The target is a bacterial mRNA interferase.

Target sequence: MQAQSREPARGEVYLCEFDPARGSAQAGTRPAVIVERTAFASVRAKRHVLVAALSSSAKCERLPFCVPVEPGSGTGLRIRSYLNASHLHACSKDRLLRRLGSLPDETLAQVDEALQLMLHL

Starting binder sequence: MSRREKMELKLLYIEFALENGVKLSKEFRKALAKSVENRENYEKAVREFVKLYKENGKPVDEEFIEAMREGAKSAESFLRALERYIKEKLS

Computed backbone of the complex, before any changes:
Amino acid sequence: MQAQSREPARGEVYLCEFDPARGSAQAGTRPAVIVERTAFASVRAKRHVLVAALSSSAKCERLPFCVPVEPGSGTGLRIRSYLNASHLHACSKDRLLRRLGSLPDETLAQVDEALQLMLHL
Amino acid sequence: MSRREKMELKLLYIEFALENGVKLSKEFRKALAKSVENRENYEKAVREFVKLYKENGKPVDEEFIEAMREGAKSAESFLRALERYIKEKLS
Repeated sequence: MQAQSREPARGEVYLCEFDPARGSAQAGTRPAVIVERTAFASVRAKRHVLVAALSSSAKCERLPFCVPVEPGSGTGLRIRSYLNASHLHACSKDRLLRRLGSLPDETLAQVDEALQLMLHL
Repeated sequence: MSRREKMELKLLYIEFALENGVKLSKEFRKALAKSVENRENYEKAVREFVKLYKENGKPVDEEFIEAMREGAKSAESFLRALERYIKEKLS
């Protein structure tokens, strides 16, 4: 029953556990944003979902496909973070530990632009 | 096909590759970047994705191949066919 079991949706922020064996640079627990179309992400039997990990490092701020994500505004983040549209992961839904919130519409639109730039659209 | 639909399509291919530990070749990434420009590019991207998936020992059943082939007729048909396959195969 979907009402008692919440499936992820595009733009939501989750605390995620990243598998060390799949990518050592991104290993550990950190926030991530669901970047997959909701129609795919919400299918319960589909056990993976595409996410972009968030980092507090300002190194990516100067890159055109990095999006600053402000704390608050319903995101559930405590500090300013950055979404690097080139750092995508197919994350198991079992590793989505807790929903923190969702991106504001304007921020998600910036994520769309960053993904389009990274994918040459 | 809208820019958003093109993005969502490419992200789904990337997700399948990442989920299965499939390394995205330069040729596959190039074909994927062009996949939404015309029918031939769609078909090329579909064939390259299936090839890479098989080369890494992942199962590719006939229903998956047919969904990819049918979806190559148009961007909207492709998204709809994949949504249907995912729901039906993974339910």

All structures and outcomes here are computed rather than measured, so each statement about binding is a prediction from a modelled interface.

## Mutant 1

With Lys6→Leu/Met7→Pro, the modelled interaction gets weaker than that of the starting design, the running best. In the binder's first helix, Lys6 lies against the target's Leu121, and Met7 against its Asp112, Leu115, Gln116 and Leu119. The mutant cannot be placed reliably. Proline may distort the helix, although its effect cannot be separated from that of Leu6.

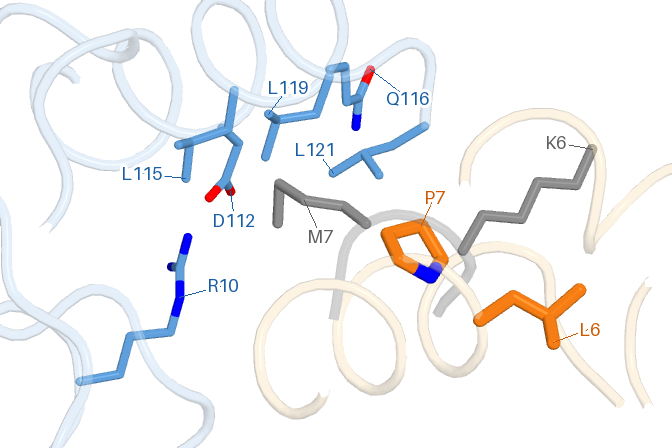
Lys6→Leu/Met7→Pro near Leu115, Gln116 and Leu121, with old side chains gray, new ones orange and target residues blue. The close-ups each come from a single predicted structure, whose polar contacts are dashed; the description keeps to bonds found in a majority of the models.

## Mutant 2

Lys10→Leu/Leu11→Trp/Asn20→Trp is expected to hurt, and the binder's position becomes uncertain. In the running best, Lys10 hydrogen-bonds to the backbone of target Leu119, Leu11 nestles against target Leu50, Leu115 and Leu119, and Asn20 has no stable partner. Tryptophan may be too bulky for that leucine patch.

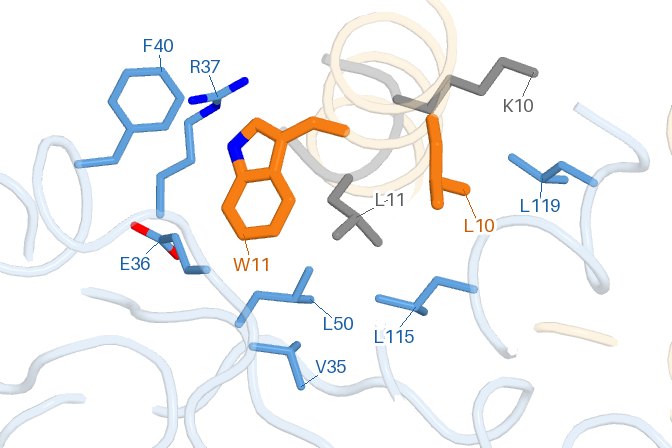
Lys10→Leu and Leu11→Trp with target Leu50, Leu115 and Leu119.

## Mutant 3

Glu8→Tyr/Glu83→Asp/Ile86→Gln weakens the modelled interaction, leaving no dependable binding geometry. Only Glu8 has a steady partner beforehand, forming a salt bridge with target Arg37, while the other two sit in the binder's fourth helix. Uncharged tyrosine cannot form that bridge, which is a plausible cause.

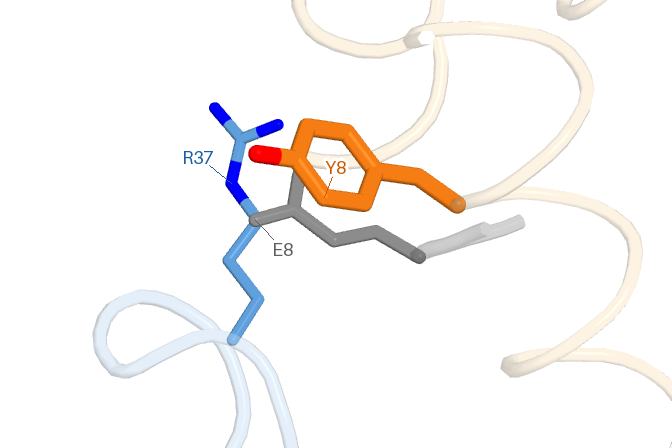
Glu8→Tyr beside target Arg37, overlaid on the earlier design's pose.

## Mutant 4

Met68→Leu leaves the modelled interaction essentially unchanged. Neither side chain makes lasting contact with the target from this position in the fourth helix, and both are hydrophobic and similar in size. The starting design remains the running best.

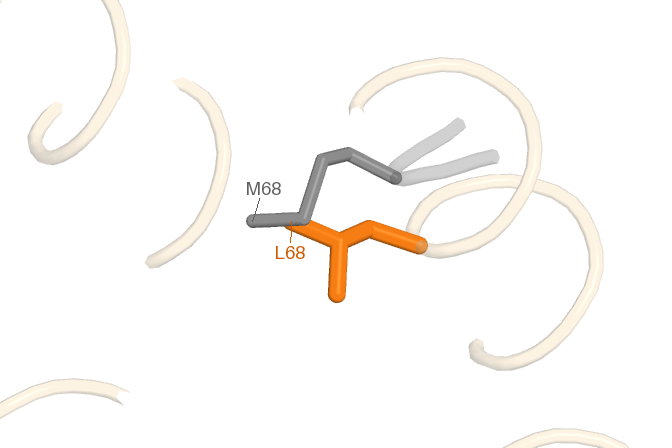
Met68→Leu, with no target residue near enough to be drawn.

## Mutant 5

The modelled interaction gets weaker with Lys6→Ala/Met7→Arg/Leu12→Gly, and no reliable arrangement emerges. Alanine shortens the side chain that reaches target Leu121, arginine brings charge towards target Leu115 and Leu119, and glycine removes the side chain resting on target Phe40. Any of these could contribute, as could glycine's tendency to loosen helices.

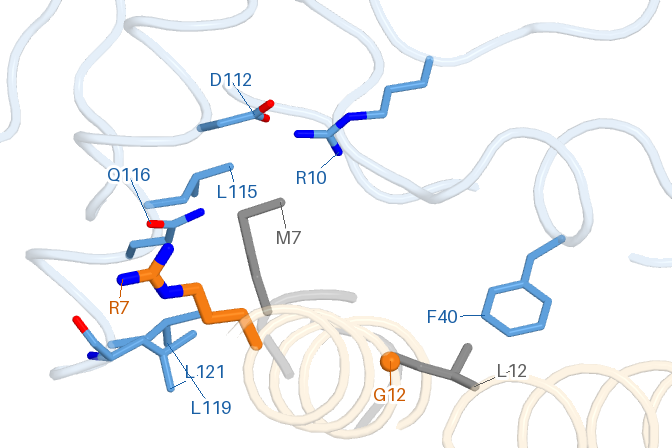
Met7→Arg and Leu12→Gly near target Phe40, Leu115 and Leu119, overlaid on the earlier design's pose.

## Mutant 6

Glu8→Tyr/Glu83→Thr is expected to hurt. As in mutant 3, the salt bridge to target Arg37 is removed and the binder's placement is uncertain. Because Glu83 has no steady target contact, Tyr8 is the likelier cause, but both mutants also alter position 83.

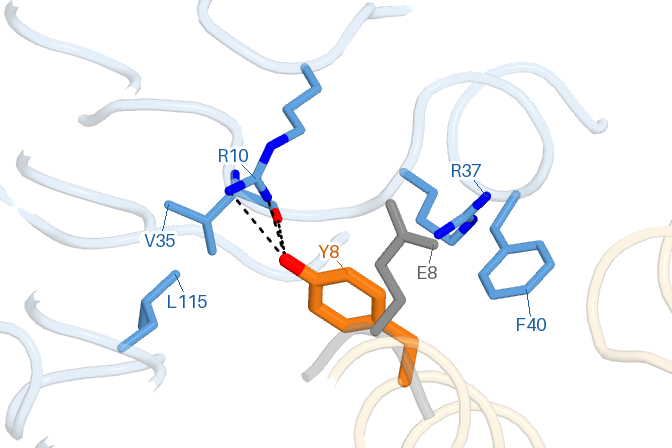
Glu8→Tyr with target Arg10, Arg37 and Phe40.

## Mutant 7

For Leu18→Pro/Glu19→Gln, the modelled interaction is weaker, with no trustworthy structure of the complex. In the running best, Leu18 meets the target's strand residues Leu88 and His89, while Glu19 hydrogen-bonds to target His48. Proline may disrupt the first helix and the fit against that strand.

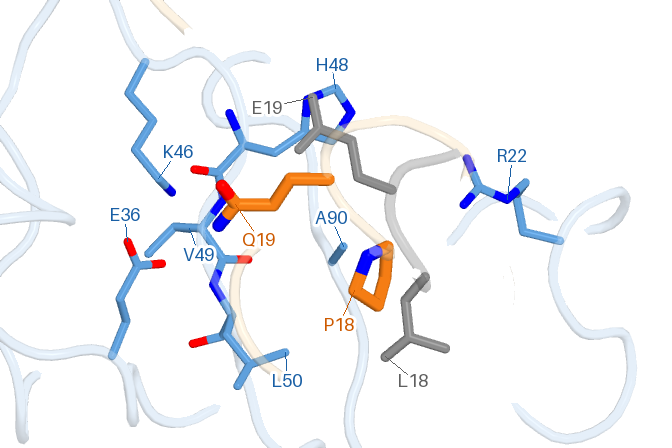
Leu18→Pro/Glu19→Gln near target His48, Val49 and Leu50, overlaid on the earlier design's pose.

## Mutant 8

Lys10→Ala/Glu19→Gln is expected to help and becomes the running best. Ala10 still touches target Leu119, but loses lysine's hydrogen bond to it and the contact with target Leu121. Gln19 stays against target His48 without a hydrogen bond, and the binder's Leu11 loses touch with Leu119. These losses do not explain the gain, although alanine's preference for helices might contribute.

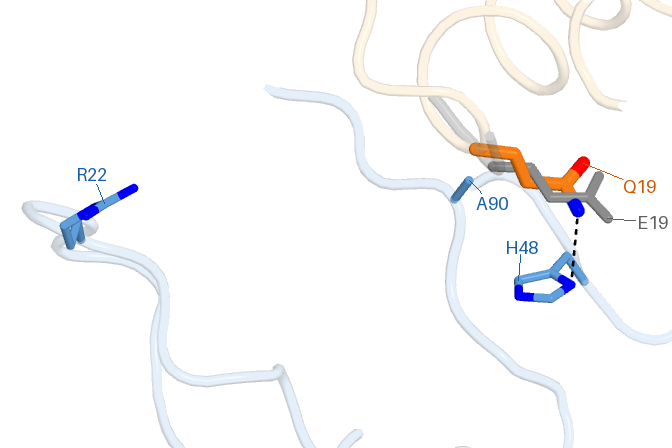
Glu19→Gln with target Arg22, His48 and Ala90.

## Mutant 9

Leu18→Tyr makes the modelled interaction much weaker, and the binder can no longer be positioned with confidence. Since this is the only mutation, the loss belongs to position 18. Leucine fits against target Leu88 and His89, where a larger, rigid ring with a polar hydroxyl is probably hard to accommodate.

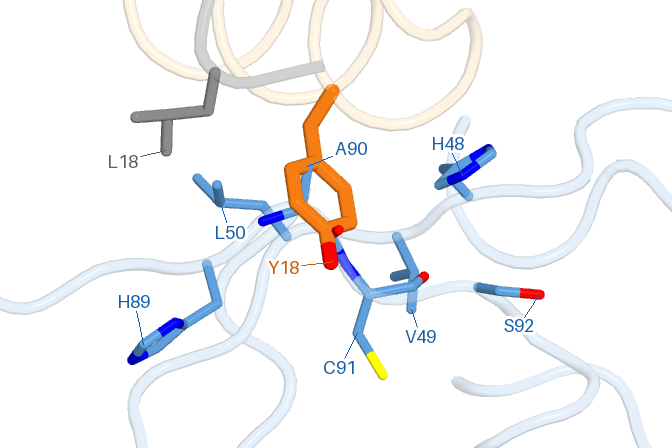
Leu18→Tyr near target His48, Leu50 and His89, overlaid on the earlier design's pose.

## Mutant 10

Glu8→Asp is expected to make little difference and is not carried forward. The shorter acid keeps the salt bridge with target Arg37. Taken with the tyrosine mutants, this suggests that charge matters more here than exact length.

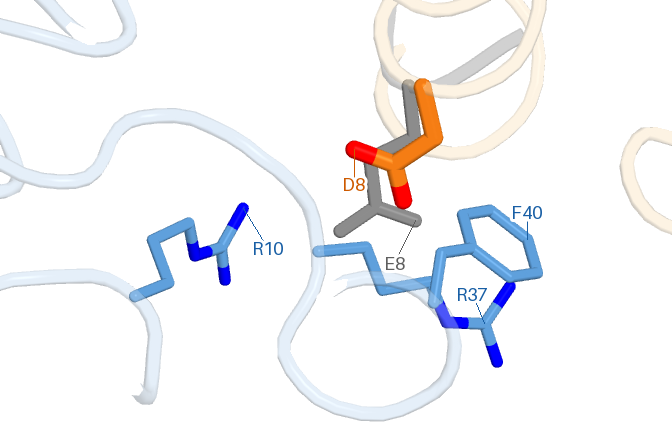
Glu8→Asp with target Arg10, Arg37 and Phe40.

## Mutant 11

With Ile14→Val, the modelled interaction gets stronger, giving a new running best. Both side chains only graze target Leu50, Leu88 and Leu119, but the binder's Leu11 regains its contact with Leu119. The smaller valine may let the first helix settle more comfortably on this hydrophobic surface.

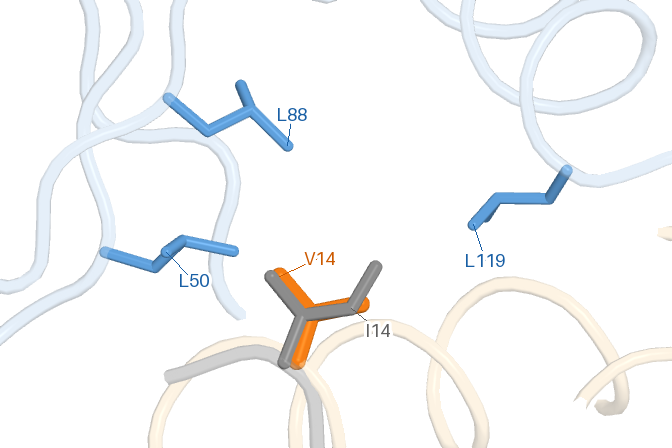
Ile14→Val with target Leu50, Leu88 and Leu119.

## Mutant 12

Arg29→Met is expected to hurt. From the binder's second helix, Arg29 lies against target Met118 and hydrogen-bonds to its backbone. Methionine cannot donate that bond and only brushes target Met118 and Leu119, while the binder's Leu24 also loses Met118. Arginine therefore appears to secure this edge of the interface.

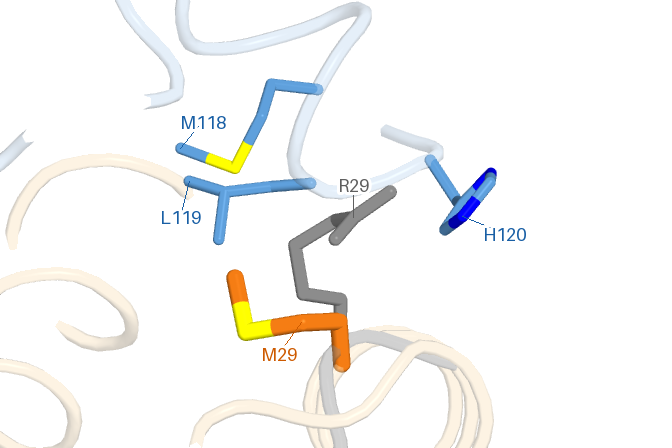
Arg29→Met with target Met118, Leu119 and His120.

## Mutant 13

The modelled interaction becomes far weaker with Met7→Lys/Leu82→Ala/Glu83→Arg, and no credible placement remains. In the running best, Met7 contacts target Asp112, Leu115 and Gln116, Leu82 rests on target Phe40, and Glu83 skims target Ala39. Charge beside Leu115 and reduced cover for Phe40 are both plausible costs, but neither is isolated.

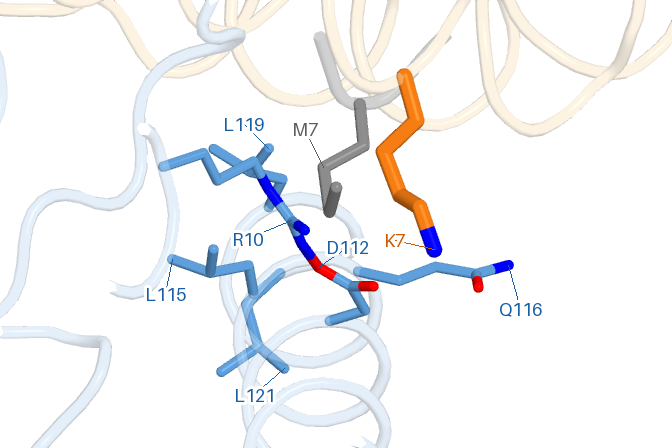
Met7→Lys with target Asp112, Leu115 and Gln116.

## Mutant 14

Met7→Leu/Gln19→Glu/Leu79→Glu strengthens the modelled interaction and becomes the running best. Leu7 keeps methionine's partners and adds target Leu121. The restored Glu19 stays against target His48, exchanging the hydrogen bond that Gln19 by now makes there for a backbone hydrogen bond with target Arg22. Glu79 gives up leucine's contacts with target Arg37 and Phe40.

Elsewhere, the binder's Phe64 gains target Val43 and Lys46, and its Arg29 gains target Leu119 as its Leu11 loses that residue. The binder may have shifted a little, and no single mutation can be credited.

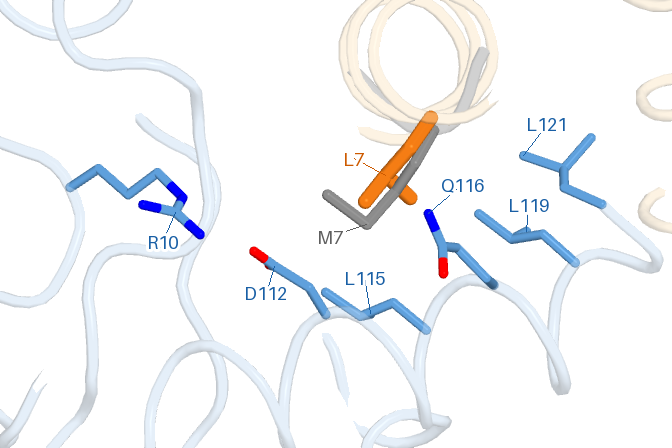
Met7→Leu with target Asp112, Leu115, Gln116 and Leu121.

## Mutant 15

Lys30→Leu/Ile86→Asn is expected to hurt. Leu30, in the second helix, meets target His120 more fully than lysine does, and Asn86 comes just within reach of target Ala45. These additions do not account for the decline, which may instead reflect the binder's Leu24 again losing target Met118.

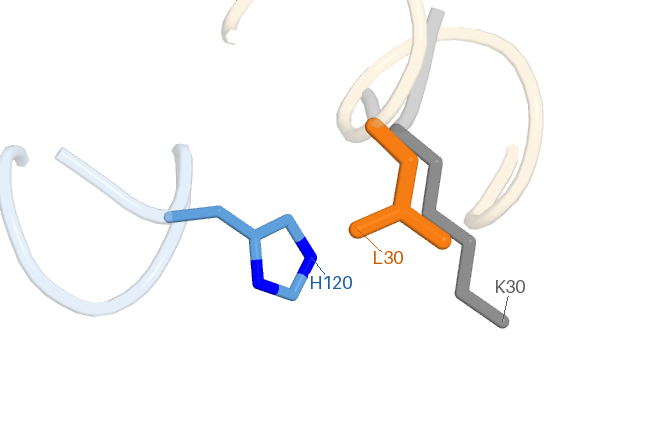
Lys30→Leu beside target His120.

## Mutant 16

Arg3→Ile/Leu11→Phe/Phe64→Leu greatly weakens the modelled interaction and leaves the binding geometry unresolved. Isoleucine cannot reproduce Arg3's hydrogen bonds to target Gln116 and the backbone of target Leu121. Phe11 may crowd target Leu50 and Leu115, while Leu64 offers less surface to target Val43, Ala45 and Lys46. Their separate contributions are unknown.

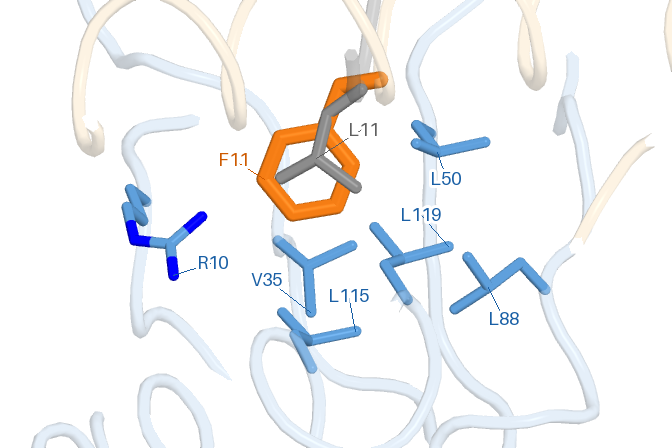
Leu11→Phe with target Leu50, Leu115 and Leu119.

## Mutant 17

With Glu19→Phe, the modelled interaction gets weaker. The ring still touches target His48, but the backbone hydrogen bond with target Arg22 disappears. Although the binder's Glu15 gains contact with target Lys46, its Leu24, Phe64 and Met68 lose target Met118, Val43 and Phe40, respectively. Such scattered losses suggest that the bulky ring displaces the binder.

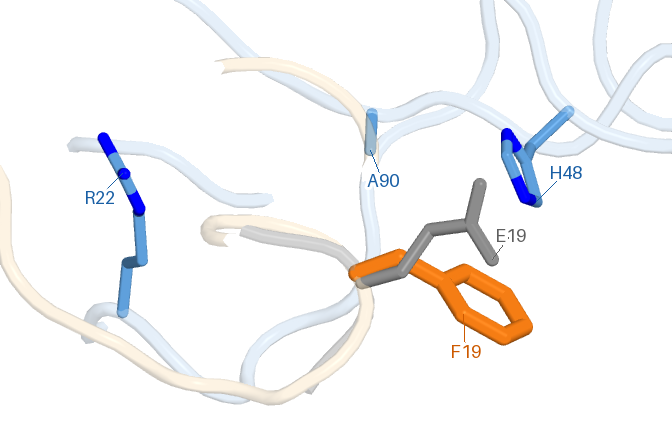
Glu19→Phe with target Arg22, His48 and Ala90.

## Mutant 18

Leu7→Met is expected to be about neutral, so leucine stays. Methionine keeps target Asp112, Leu115 and Gln116 but loses Leu121, and contact with target Leu119 passes from the binder's Arg29 to its Leu11. Either hydrophobic side chain evidently serves, suggesting that the gain in mutant 14 owes more to position 19, position 79 or both.

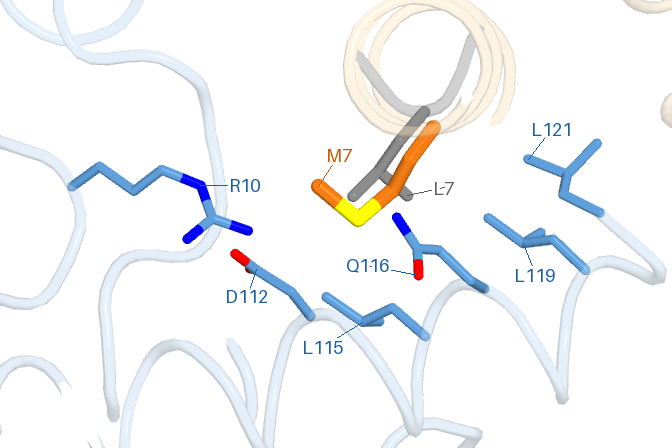
Leu7→Met with target Asp112, Leu115, Gln116 and Leu121.

## What the predictions favor

The best design is mutant 14, which differs from the start by Met7→Leu/Lys10→Ala/Ile14→Val/Leu79→Glu. Its modelled interaction is far stronger, and its interface is predicted with confidence.

Final binder sequence: MSRREKLELALLYVEFALENGVKLSKEFRKALAKSVENRENYEKAVREFVKLYKENGKPVDEEFIEAMREGAKSAESFERALERYIKEKLS

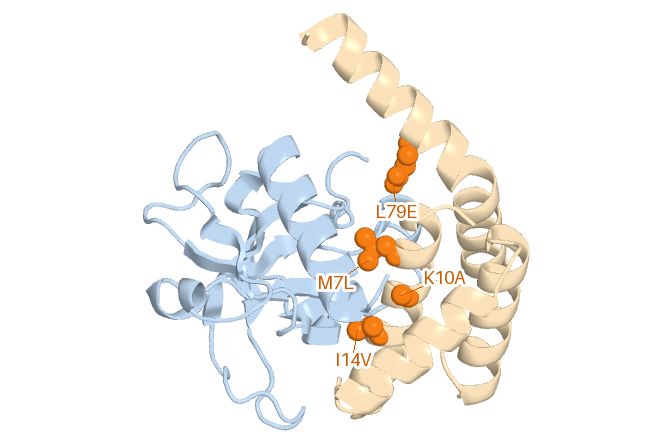
The final complex, with the target pale blue, the binder pale orange and side chains that differ from the start as orange spheres.

The predictions favor a first helix that presents modestly sized hydrophobic side chains: leucine or methionine at 7 against target Leu115, Leu11 and Val14 against target Leu50, and Leu18 against target Leu88 and His89. Polar contacts flank this strip. The binder's Arg3 hydrogen-bonds to target Gln116, while its Arg4, an acid at 8 and Glu15 form salt bridges with target Asp112, Arg37 and Lys46, respectively. Position 19, beside target His48, accommodates glutamate or glutamine.

Beyond that helix, the models favor keeping the binder's Arg29 and Leu24 on target Met118, and its Phe64 on target Val43, Ala45 and Lys46. The binder's Leu12, Tyr42, Val46 and Met68 provide largely nonpolar cover for target Phe40.

The clearest changes to avoid, each predicted to hurt on its own, are tyrosine at 18, phenylalanine at 19 and methionine at 29. Proline or glycine in the first helix, positive charge at 7, tyrosine at 8 and aromatic rings at 11 also appear unfavorable, although that evidence comes only from combined mutations.